# Mutating an antibody Fv against a ModE-family regulator

The target is a putative ModE-family transcriptional regulator from Pseudomonadota: MMNDPRISLRLHFESGLTFGRGKADLLQAIDEEGSISAAGRRMGMSYRRAWSLVEEMNLHFATPLVDSSRGGAKGGGAQLTERGRQALSDYRALEALLRDQGAGLLARLRGSQRSASS

The starting antibody Fv is: VH: EVQLQQSGPELVKPGASVKISCKTSGYTFTASFMYWVKQSLGKSLEWIGGNSPARDEATYKQFFKGKATLTVDKSSSTAYMELRSLTSEDSAVYYCARNDYDDDTVDYFWGQGTSVTVSS VL: DIVMTQSQKFMSTSVGDRVSVTCKSSQNVDFEVAWYQQKPGQSPKALIYSASNRLSGVPDHFTGSGSGTDFTLTISNVQSADLAEYFCQQEKTMTDTFGGGTKLEIK

Predicted starting complex, target first:
């Protein structure tokens, strides 16, 4: 069986925030590593980049997704808030819905790709 | 295209203060980080301080605490750096810079530089 | 503070050559190094981020490599337009640190 196409899901909010796999992966890495610095390192993302993405998310959501008050700007301890865990869970659920409910459509699109000639 | 336009050259006396502006033009809605860099003649680049434009709180290199004050005017998309108690050691070109971050991309932008000359 | 050292302040090369500019950090910075080009009379221009990723519009004859403490910017098939000073920068901490720079001269 040929591999299905990869789906790249990016949400565009009216506030101007975009929320895609990179931000979801960063939230998950923060949850698992307990710091923004370690999460960024795991993702191949500079600390400044990881911190700036967290700040963007915290600014655009009604309550912060990441609580880093114990660690401060130096990349110490951080954790997801309840809202942060929910946002991550919702994004992953959307990804799963597209893959599960779209399986037939993905297969049809895959099957209509140009074949490599011999 | 993002562009950073800095205020013009400054010729000032020792003991005075100067305030350099850095106006951003071009469209972006991604995460970003603004910072300032000093380049003395024949020397390397020295990082002064920086912040996210979404916040007024700045981080400074220890050497520049008390020398530089960074502020942002969000309504005009303009960042400012004030240098106080100027001496000949402060004569340099000063750059503002901005790193823009997104899920997939990184871009770096630099202003044209502002020459500050402290005459004795 | 993390010290970034570029041991060669000057390098001479010829058009068409391959040159390597090196940078060492005093501490492990993983891959979190950027490279900049500064031509005479101009502001710095970023070439490489995260040790090896070219920024948009940067010619592919610029290649970054390394991790940990040792980093290299390689310029293959050097052009006359590559006459510039090259700086490394660590981005691991919130406060950046630049190397001392390497001036590339073309014979």
């Amino acid at each position: 069986m040929m591999n299905d196409p990869r789906i790249s899901l990016r949400l565009h909010f009216e506030s101007g925030l975009t929320f895609g796999r990179g931000k979801a992966d960063l939230l998950q890495a923060i949850d698992e590593e307990g710091s923004i610095s370690a999460a960024g390192r795991r993702m191949g993302m500079s600390y400044r980049r990881a911190w700036s993405l967290v700040e963007e998310m915290n600014l655009h959501f009604a309550t912060p997704l990441v609580d880093s008050s114990r660690g401060g700007a130096k990349g110490g301890g951080a954790q997801l808030t309840e809202r942060g865990r929910q946002a991550l869970s919702d994004y992953r659920a959307l990804e799963a819905l597209l893959r599960d409910q779209g399986a037939g459509l993905l297969a049809r699109l895959r099957g209509s790709q140009r074949s490599a000639s011999s | 295209e993002v562009q950073l336009q800095q205020s013009g050259p400054e010729l000032v006396k020792p003991g005075a203060s100067v305030k350099i502006s850095c106006k951003t033009s071009g469209y972006t809605f991604t995460a970003s980080f603004m910072y300032w860099v000093k380049q003395s003649l024949g020397k390397s680049l020295e990082w002064i301080g920086g912040n996210s434009p979404a916040r007024d709180e700045a981080t400074y290199k220890q050497f520049f605490k008390g020398k530089a004050t960074l502020t942002v005017d969000k309504s005009s998309s303009t960042a400012y750096m004030e240098l106080r108690s100027l001496t000949s050691e402060d004569s340099a070109v000063y750059y503002c810079a901005r790193n823009d971050y997104d899920d997939d991309t990184v871009d770096y932008f630099w202003g044209q530089g502002t020459s500050v000359t402290v005459s004795s | 503070d993390i010290v970034m050292t570029q041991s060669q302040k000057f390098m001479s090369t010829s058009v068409g050559d391959r040159v390597s500019v090196t940078c060492k950090s005093s501490q492990n910075v993983d891959f979190e190094v950027a490279w900049y080009q500064q031509k005479p009379g101009q502001s710095p221009k970023a070439l490489i981020y995260s040790a090896s990723n070219r920024l948009s519009g940067v010619p592919d004859h610029f290649t970054g490599s390394g991790s940990g403490t040792d980093f290299t910017l390689t310029i293959s098939n050097v052009q006359s337009a590559d006459l510039a000073e090259y700086f490394c920068q660590q981005e691991k901490t919130m406060t950046d640190t630049f190397g001392g720079g390497t001036k590339l001269e073309i014979k």

The site is basic and largely helical. In the starting design, the acidic CDR-H3 loop faces target R10, K23 and R49, while heavy-chain Y101 lies against target R48, R49 and S52. The light chain covers target G44 through R48, and CDR-H2 reaches target E55.

Numbering is sequential along each chain. All structures and outcomes here are computed, not measured.

## Heavy-chain Y101N + D104Y

For the heavy-chain Y101N + D104Y variant, predicted affinity declines from the start. The mutations remove the ring lying on target R48, R49 and S52 and a carboxylate paired with target R10. No reliable complex emerges, and either loss could be responsible.

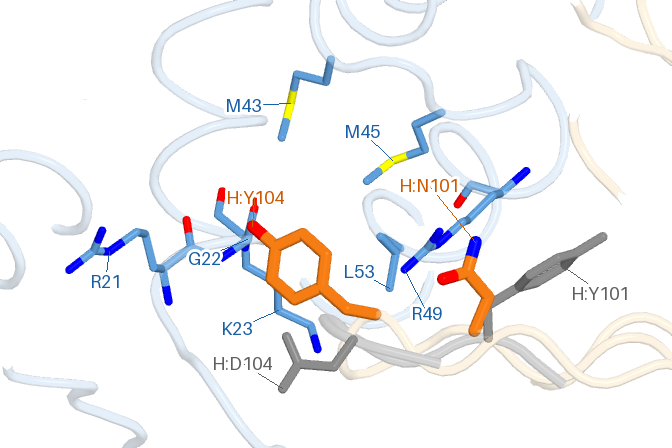
Heavy-chain Y101N + D104Y overlaid on the earlier pose, with old side chains gray, new ones orange and target residues, including K23 and R49, blue. Dashes in these pictures mark polar contacts in a single prediction; the discussion ignores those that don't recur across predictions.

## Heavy-chain Y101D + light-chain E91D

On this prediction, heavy-chain Y101D + light-chain E91D would make binding weaker. Light-chain E91 only grazes target S46 and R48, so I suspect the missing tyrosine matters more, although the variant's placement is uncertain. The starting design stays.

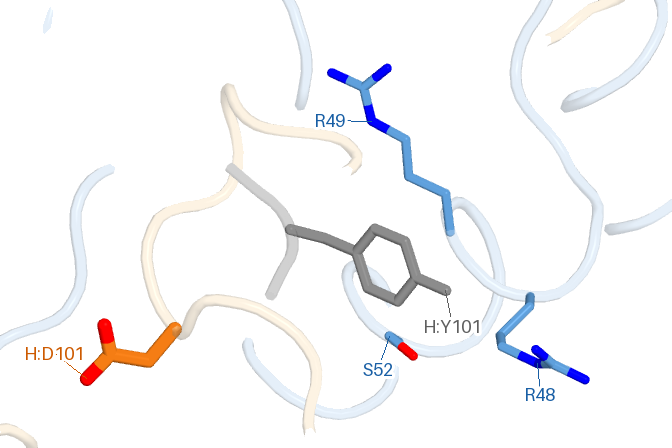
Heavy-chain Y101D overlaid on the earlier pose, beside target R48, R49 and S52.

## Heavy-chain D103E + V106E

Per the model, heavy-chain D103E + V106E probably enhances recognition of the target. The longer E103 trades a salt bridge with target K23 for one with R10, keeping hydrogen bonds to the G20 and G22 backbone. E106 rests against target R49 as valine did, but adds a salt bridge. Heavy-chain D104 also gains a backbone hydrogen bond to that arginine.

Glutamate's combination of reach and charge plausibly suits this basic patch. Both mutations carry forward as the best design so far.

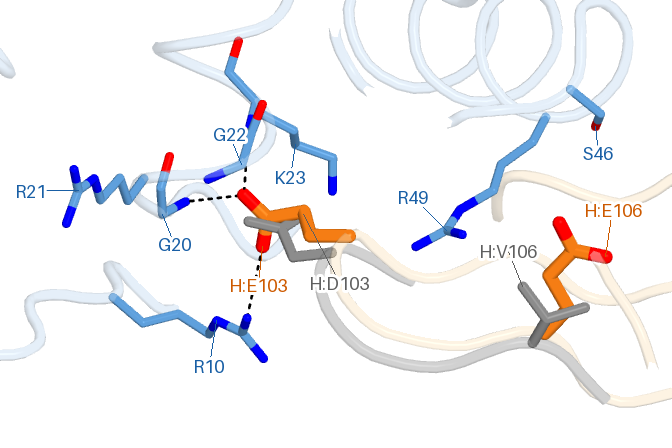
Heavy-chain D103E + V106E with target R10, G20, G22, K23 and R49.

## Heavy-chain R55M + Y101Q

Should heavy-chain R55M + Y101Q be adopted, the target is expected to be held far more weakly. R55 contacts target W51 and forms a salt bridge with E55 that methionine cannot make, while glutamine lacks the flat face of Y101. The model settles on no dependable arrangement.

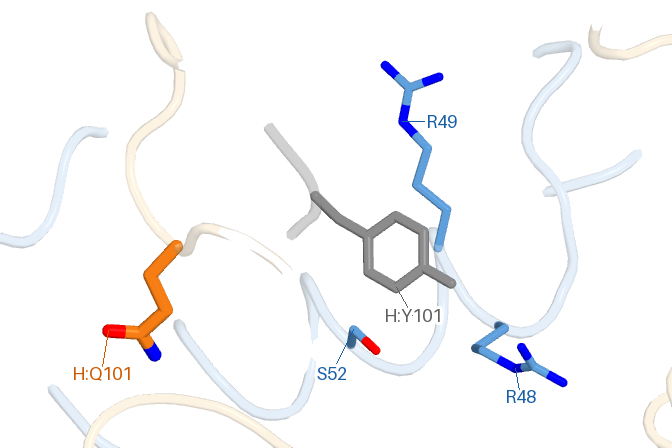
Heavy-chain Y101Q overlaid on the earlier pose, near target R48, R49 and S52.

## Heavy-chain Y101V + D104Y + light-chain Y49S

With heavy-chain Y101V + D104Y + light-chain Y49S, computed affinity falls steeply. The Y101 ring and the salt bridge from D104 to target R10 are likelier losses than light-chain Y49, which only brushes target R49. The new contacts cannot be trusted.

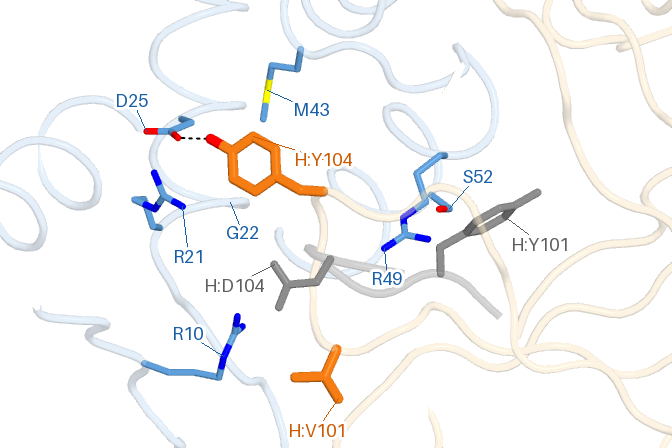
Heavy-chain Y101V + D104Y with target R10, G22, R49 and S52.

## Light-chain F31L + S50T + T93S

Light-chain F31L + S50T + T93S would, on this prediction, make binding much weaker. F31 covers target G44 and M45, whereas S50 and T93 hardly reach the target. An aromatic ring may fit the backbone exposed at a glycine better than leucine does, but there is no reliable structure to check this against.

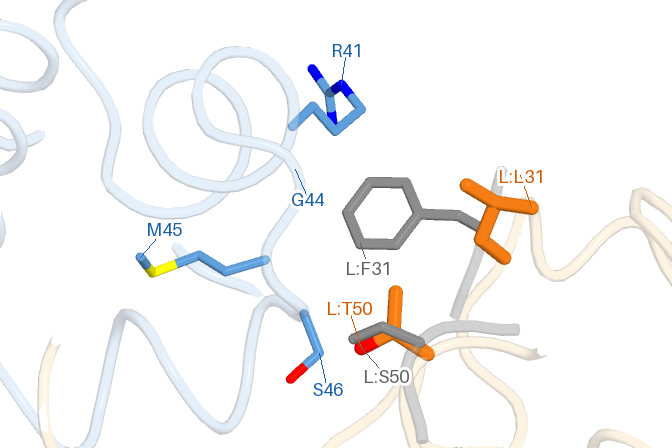
Light-chain F31L + S50T with target R41, G44, M45 and S46.

## Heavy-chain F33E + E103D + E106Y

According to the model, heavy-chain F33E + E103D + E106Y probably impairs recognition severely. The F33 ring on target R48 and W51 goes, position 103 shortens again, and position 106 loses the charge that pairs with target R49. With the docking unresolved, I cannot separate these effects.

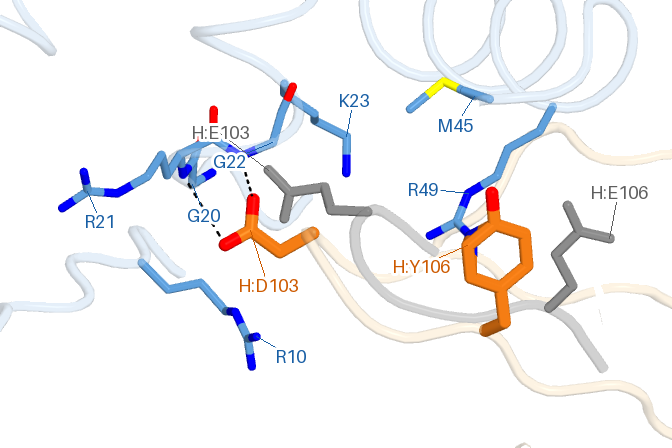
Heavy-chain E103D + E106Y with target R10, G20, K23 and R49.

## Heavy-chain A54I + light-chain M94W

Should heavy-chain A54I + light-chain M94W be adopted, the target is predicted to be held more tightly. Alanine scarcely reaches target E55, but isoleucine lies against both E55 and L59. Tryptophan keeps methionine's contacts with target Y47, R48 and W51, including the backbone hydrogen bond to R48.

Added nonpolar surface at either position may outweigh the hydrogen bond lost between heavy-chain E103 and target G22. This becomes the best design so far.

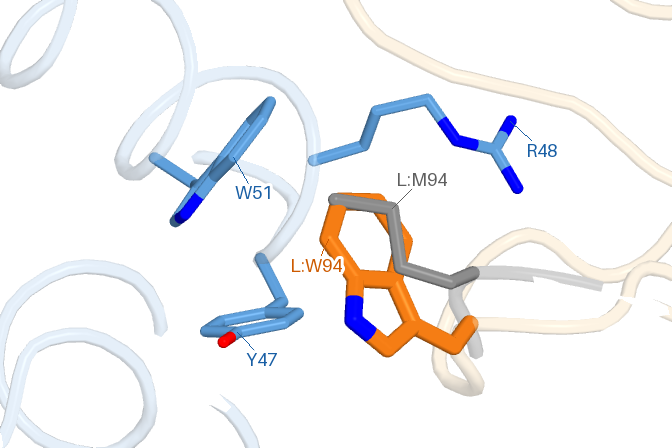
Light-chain M94W with target Y47, R48 and W51.

## Heavy-chain T105K + E106D

For heavy-chain T105K + E106D, modelled affinity declines sharply. T105 sits at the edge of target R49, and E106 forms a salt bridge with it. Lysine could repel that arginine and aspartate could fall short of it, though no credible complex shows either.

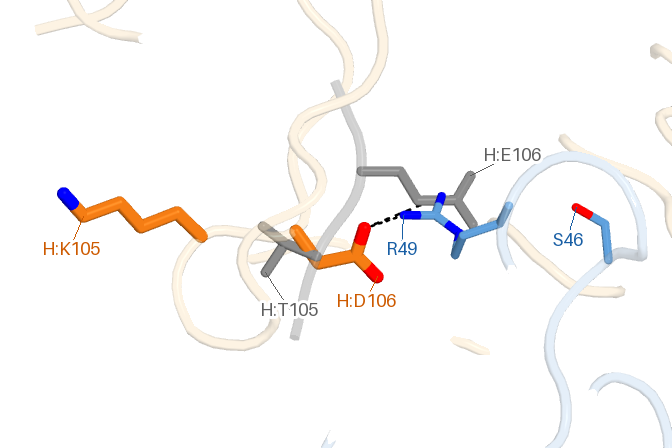
Heavy-chain T105K + E106D with target S46 and R49.

## Heavy-chain A31H + D102E

On this prediction, heavy-chain A31H + D102E would make binding far weaker. A31 fits against target S52, L53 and E56, where histidine may be too bulky. D102 makes a backbone hydrogen bond to target R49, which a shifted loop might disturb. The new geometry remains undetermined.

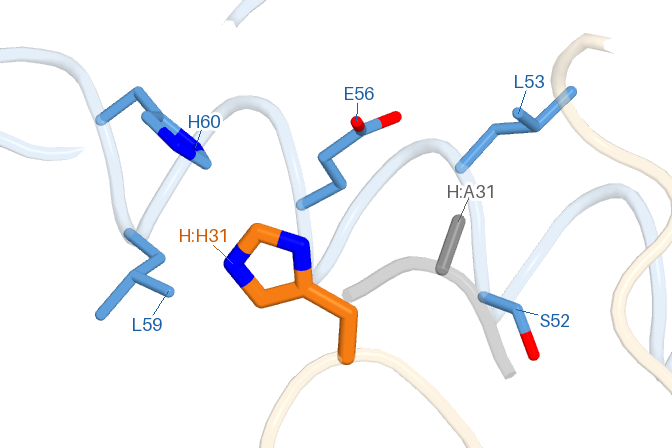
Heavy-chain A31H overlaid on the earlier pose, with target S52, L53, E56, L59 and H60.

## Heavy-chain E103Y + light-chain F31G

Per the model, heavy-chain E103Y + light-chain F31G probably impairs recognition greatly. Tyrosine cannot reproduce the salt bridge to target R10, and glycine leaves no side chain to cover target G44 and M45. Disturbing two separate patches may be why the Fv finds no convincing placement.

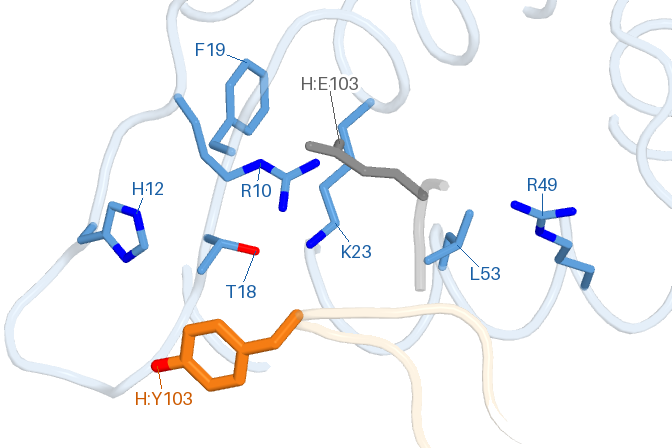
Heavy-chain E103Y overlaid on the earlier pose, near target R10, F19, K23 and R49.

## Heavy-chain S32G + Y101I + D102S

If heavy-chain S32G + Y101I + D102S is adopted, the target is expected to be held much more weakly. S32 only skims target S52, so the likelier costs are the Y101 ring and the charge of D102, which hydrogen-bonds to target R49 through backbone. The complex is too uncertain to say more.

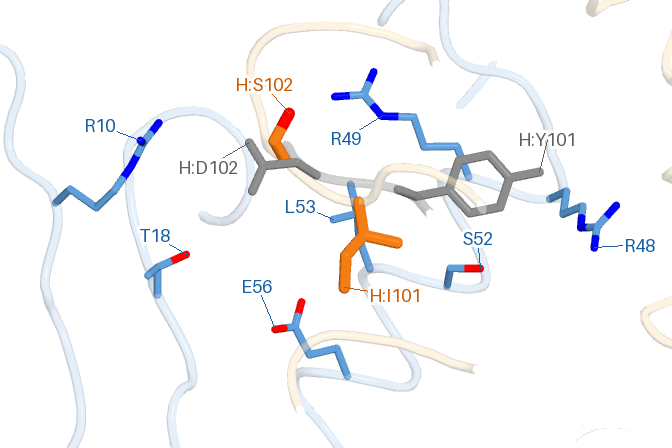
Heavy-chain Y101I + D102S with target R10, R48, R49 and S52.

## Heavy-chain N99E + D104E + light-chain T93G

For the heavy-chain N99E + D104E + light-chain T93G variant, predicted affinity improves greatly. E99 turns a marginal contact with target R48 into a salt bridge. E104 gives up aspartate's bridge to target R10 for a hydrogen bond to the G22 backbone, retaining its backbone bond to R49. Light-chain G93, like threonine, only grazes target R48.

Nearby, heavy-chain Y101 and E103 gain hydrogen bonds to target R48 and G22 respectively, and light-chain F31 extends to target S46. Heavy-chain R55 leaves target W51, and light-chain W94 loses its backbone bond to target R48. The new charge pair is an attractive explanation, but no mutation is isolated. All three join the best design so far.

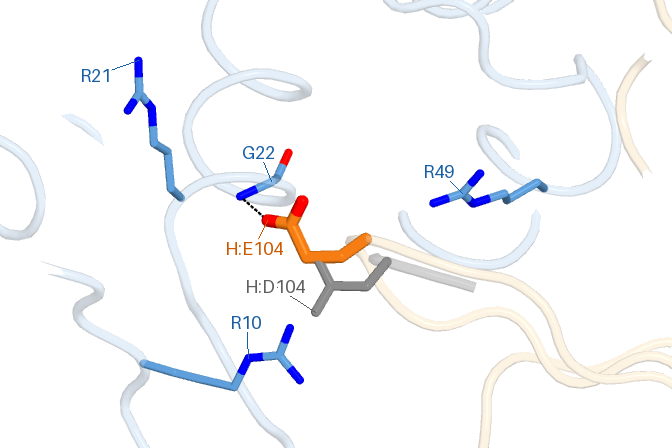
Heavy-chain D104E with target R10, R21, G22 and R49.

## Heavy-chain E104P + light-chain D30G + F31L

Heavy-chain E104P + light-chain D30G + F31L would make predicted binding far weaker. Proline lacks both a carboxylate and a backbone NH, threatening the bonds from E104 to target G22 and R49. The light chain also loses its ring on target G44, M45 and S46, and an acid just within reach of R41. No trustworthy structure results.

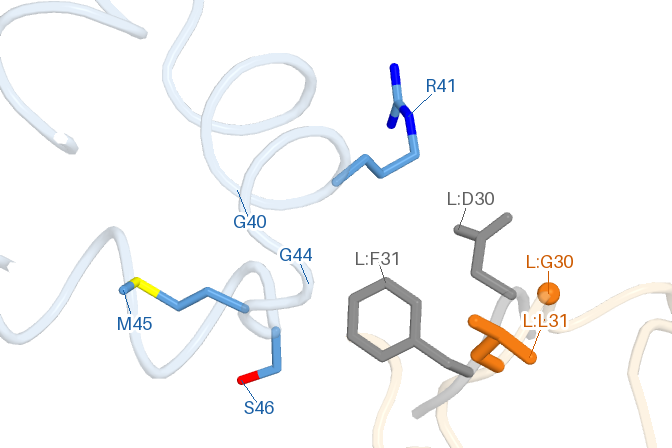
Light-chain D30G + F31L overlaid on the earlier pose, with target R41, G44, M45 and S46.

## Heavy-chain R55F + light-chain D30S

Per the model, heavy-chain R55F + light-chain D30S probably impairs recognition severely. R55 by now only brushes target E55, and phenylalanine instead settles against target W51 and A73. Light-chain S30 loses aspartate's slight contact with target R41.

Elsewhere, heavy-chain E103 gains a salt bridge to target K23, and light-chain E32 a hydrogen bond to the target Y47 backbone. However, heavy-chain Y101 and E103 lose hydrogen bonds to target R48 and G22, and heavy-chain E106 loses its salt bridge to target R49. These indirect losses may outweigh the gains, though the local contacts do not explain why they occur. Neither mutation is kept.

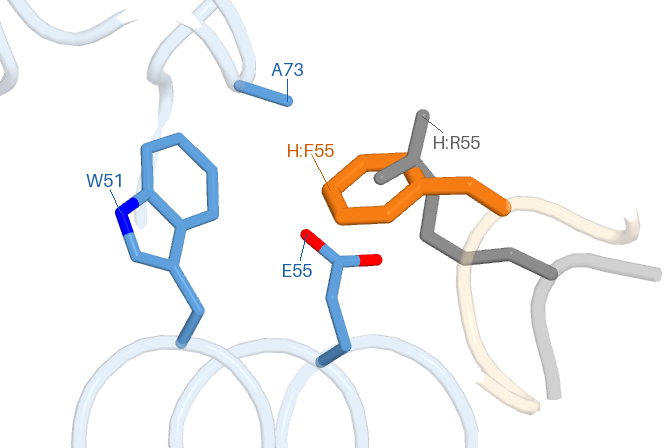
Heavy-chain R55F with target W51, E55 and A73.

## The final design and what the target favors

The best design overall carries heavy-chain A54I + N99E + D103E + D104E + V106E and light-chain T93G + M94W. Its interface is modelled confidently, and it is predicted to bind far better than the start.

Its sequence is: VH: EVQLQQSGPELVKPGASVKISCKTSGYTFTASFMYWVKQSLGKSLEWIGGNSPIRDEATYKQFFKGKATLTVDKSSSTAYMELRSLTSEDSAVYYCAREDYDEETEDYFWGQGTSVTVSS VL: DIVMTQSQKFMSTSVGDRVSVTCKSSQNVDFEVAWYQQKPGQSPKALIYSASNRLSGVPDHFTGSGSGTDFTLTISNVQSADLAEYFCQQEKGWTDTFGGGTKLEIK

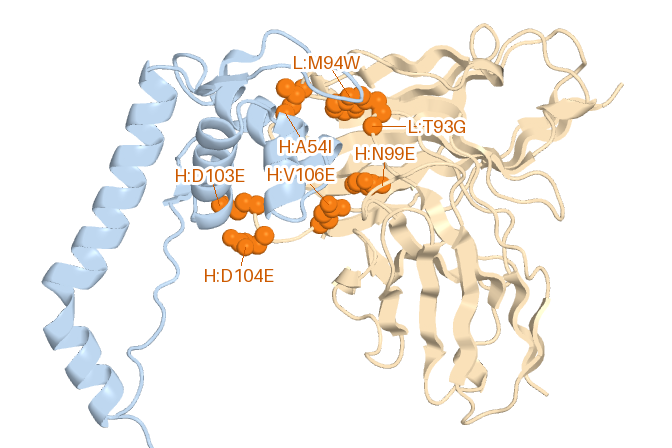
The whole final complex, with the target pale blue, the binder pale orange and side chains that differ from the start as orange spheres.

The predictions favor carboxylates that reach the target's arginines. Heavy-chain E99 and light-chain E91 and D96 pair with target R48, heavy-chain E106 with target R49, and heavy-chain D102 and E103 with target R10. Glutamates at heavy-chain 103 and 104 also engage the target backbone around G22.

Around those charges, the predictions favor aromatic rings at heavy-chain 33 and 101 and light-chain 31, a small residue at heavy-chain 31, and larger nonpolar side chains at heavy-chain 54 and light-chain 94. Because mutations come in groups, each preference is an inference.

They argue against replacing heavy-chain Y101 or light-chain F31 with nonaromatic residues, since every design that does so fares worse. They also discourage stripping acids from CDR-H3, adding lysine or proline there, or gaining peripheral packing at the expense of the polar contacts to target R48 and R49.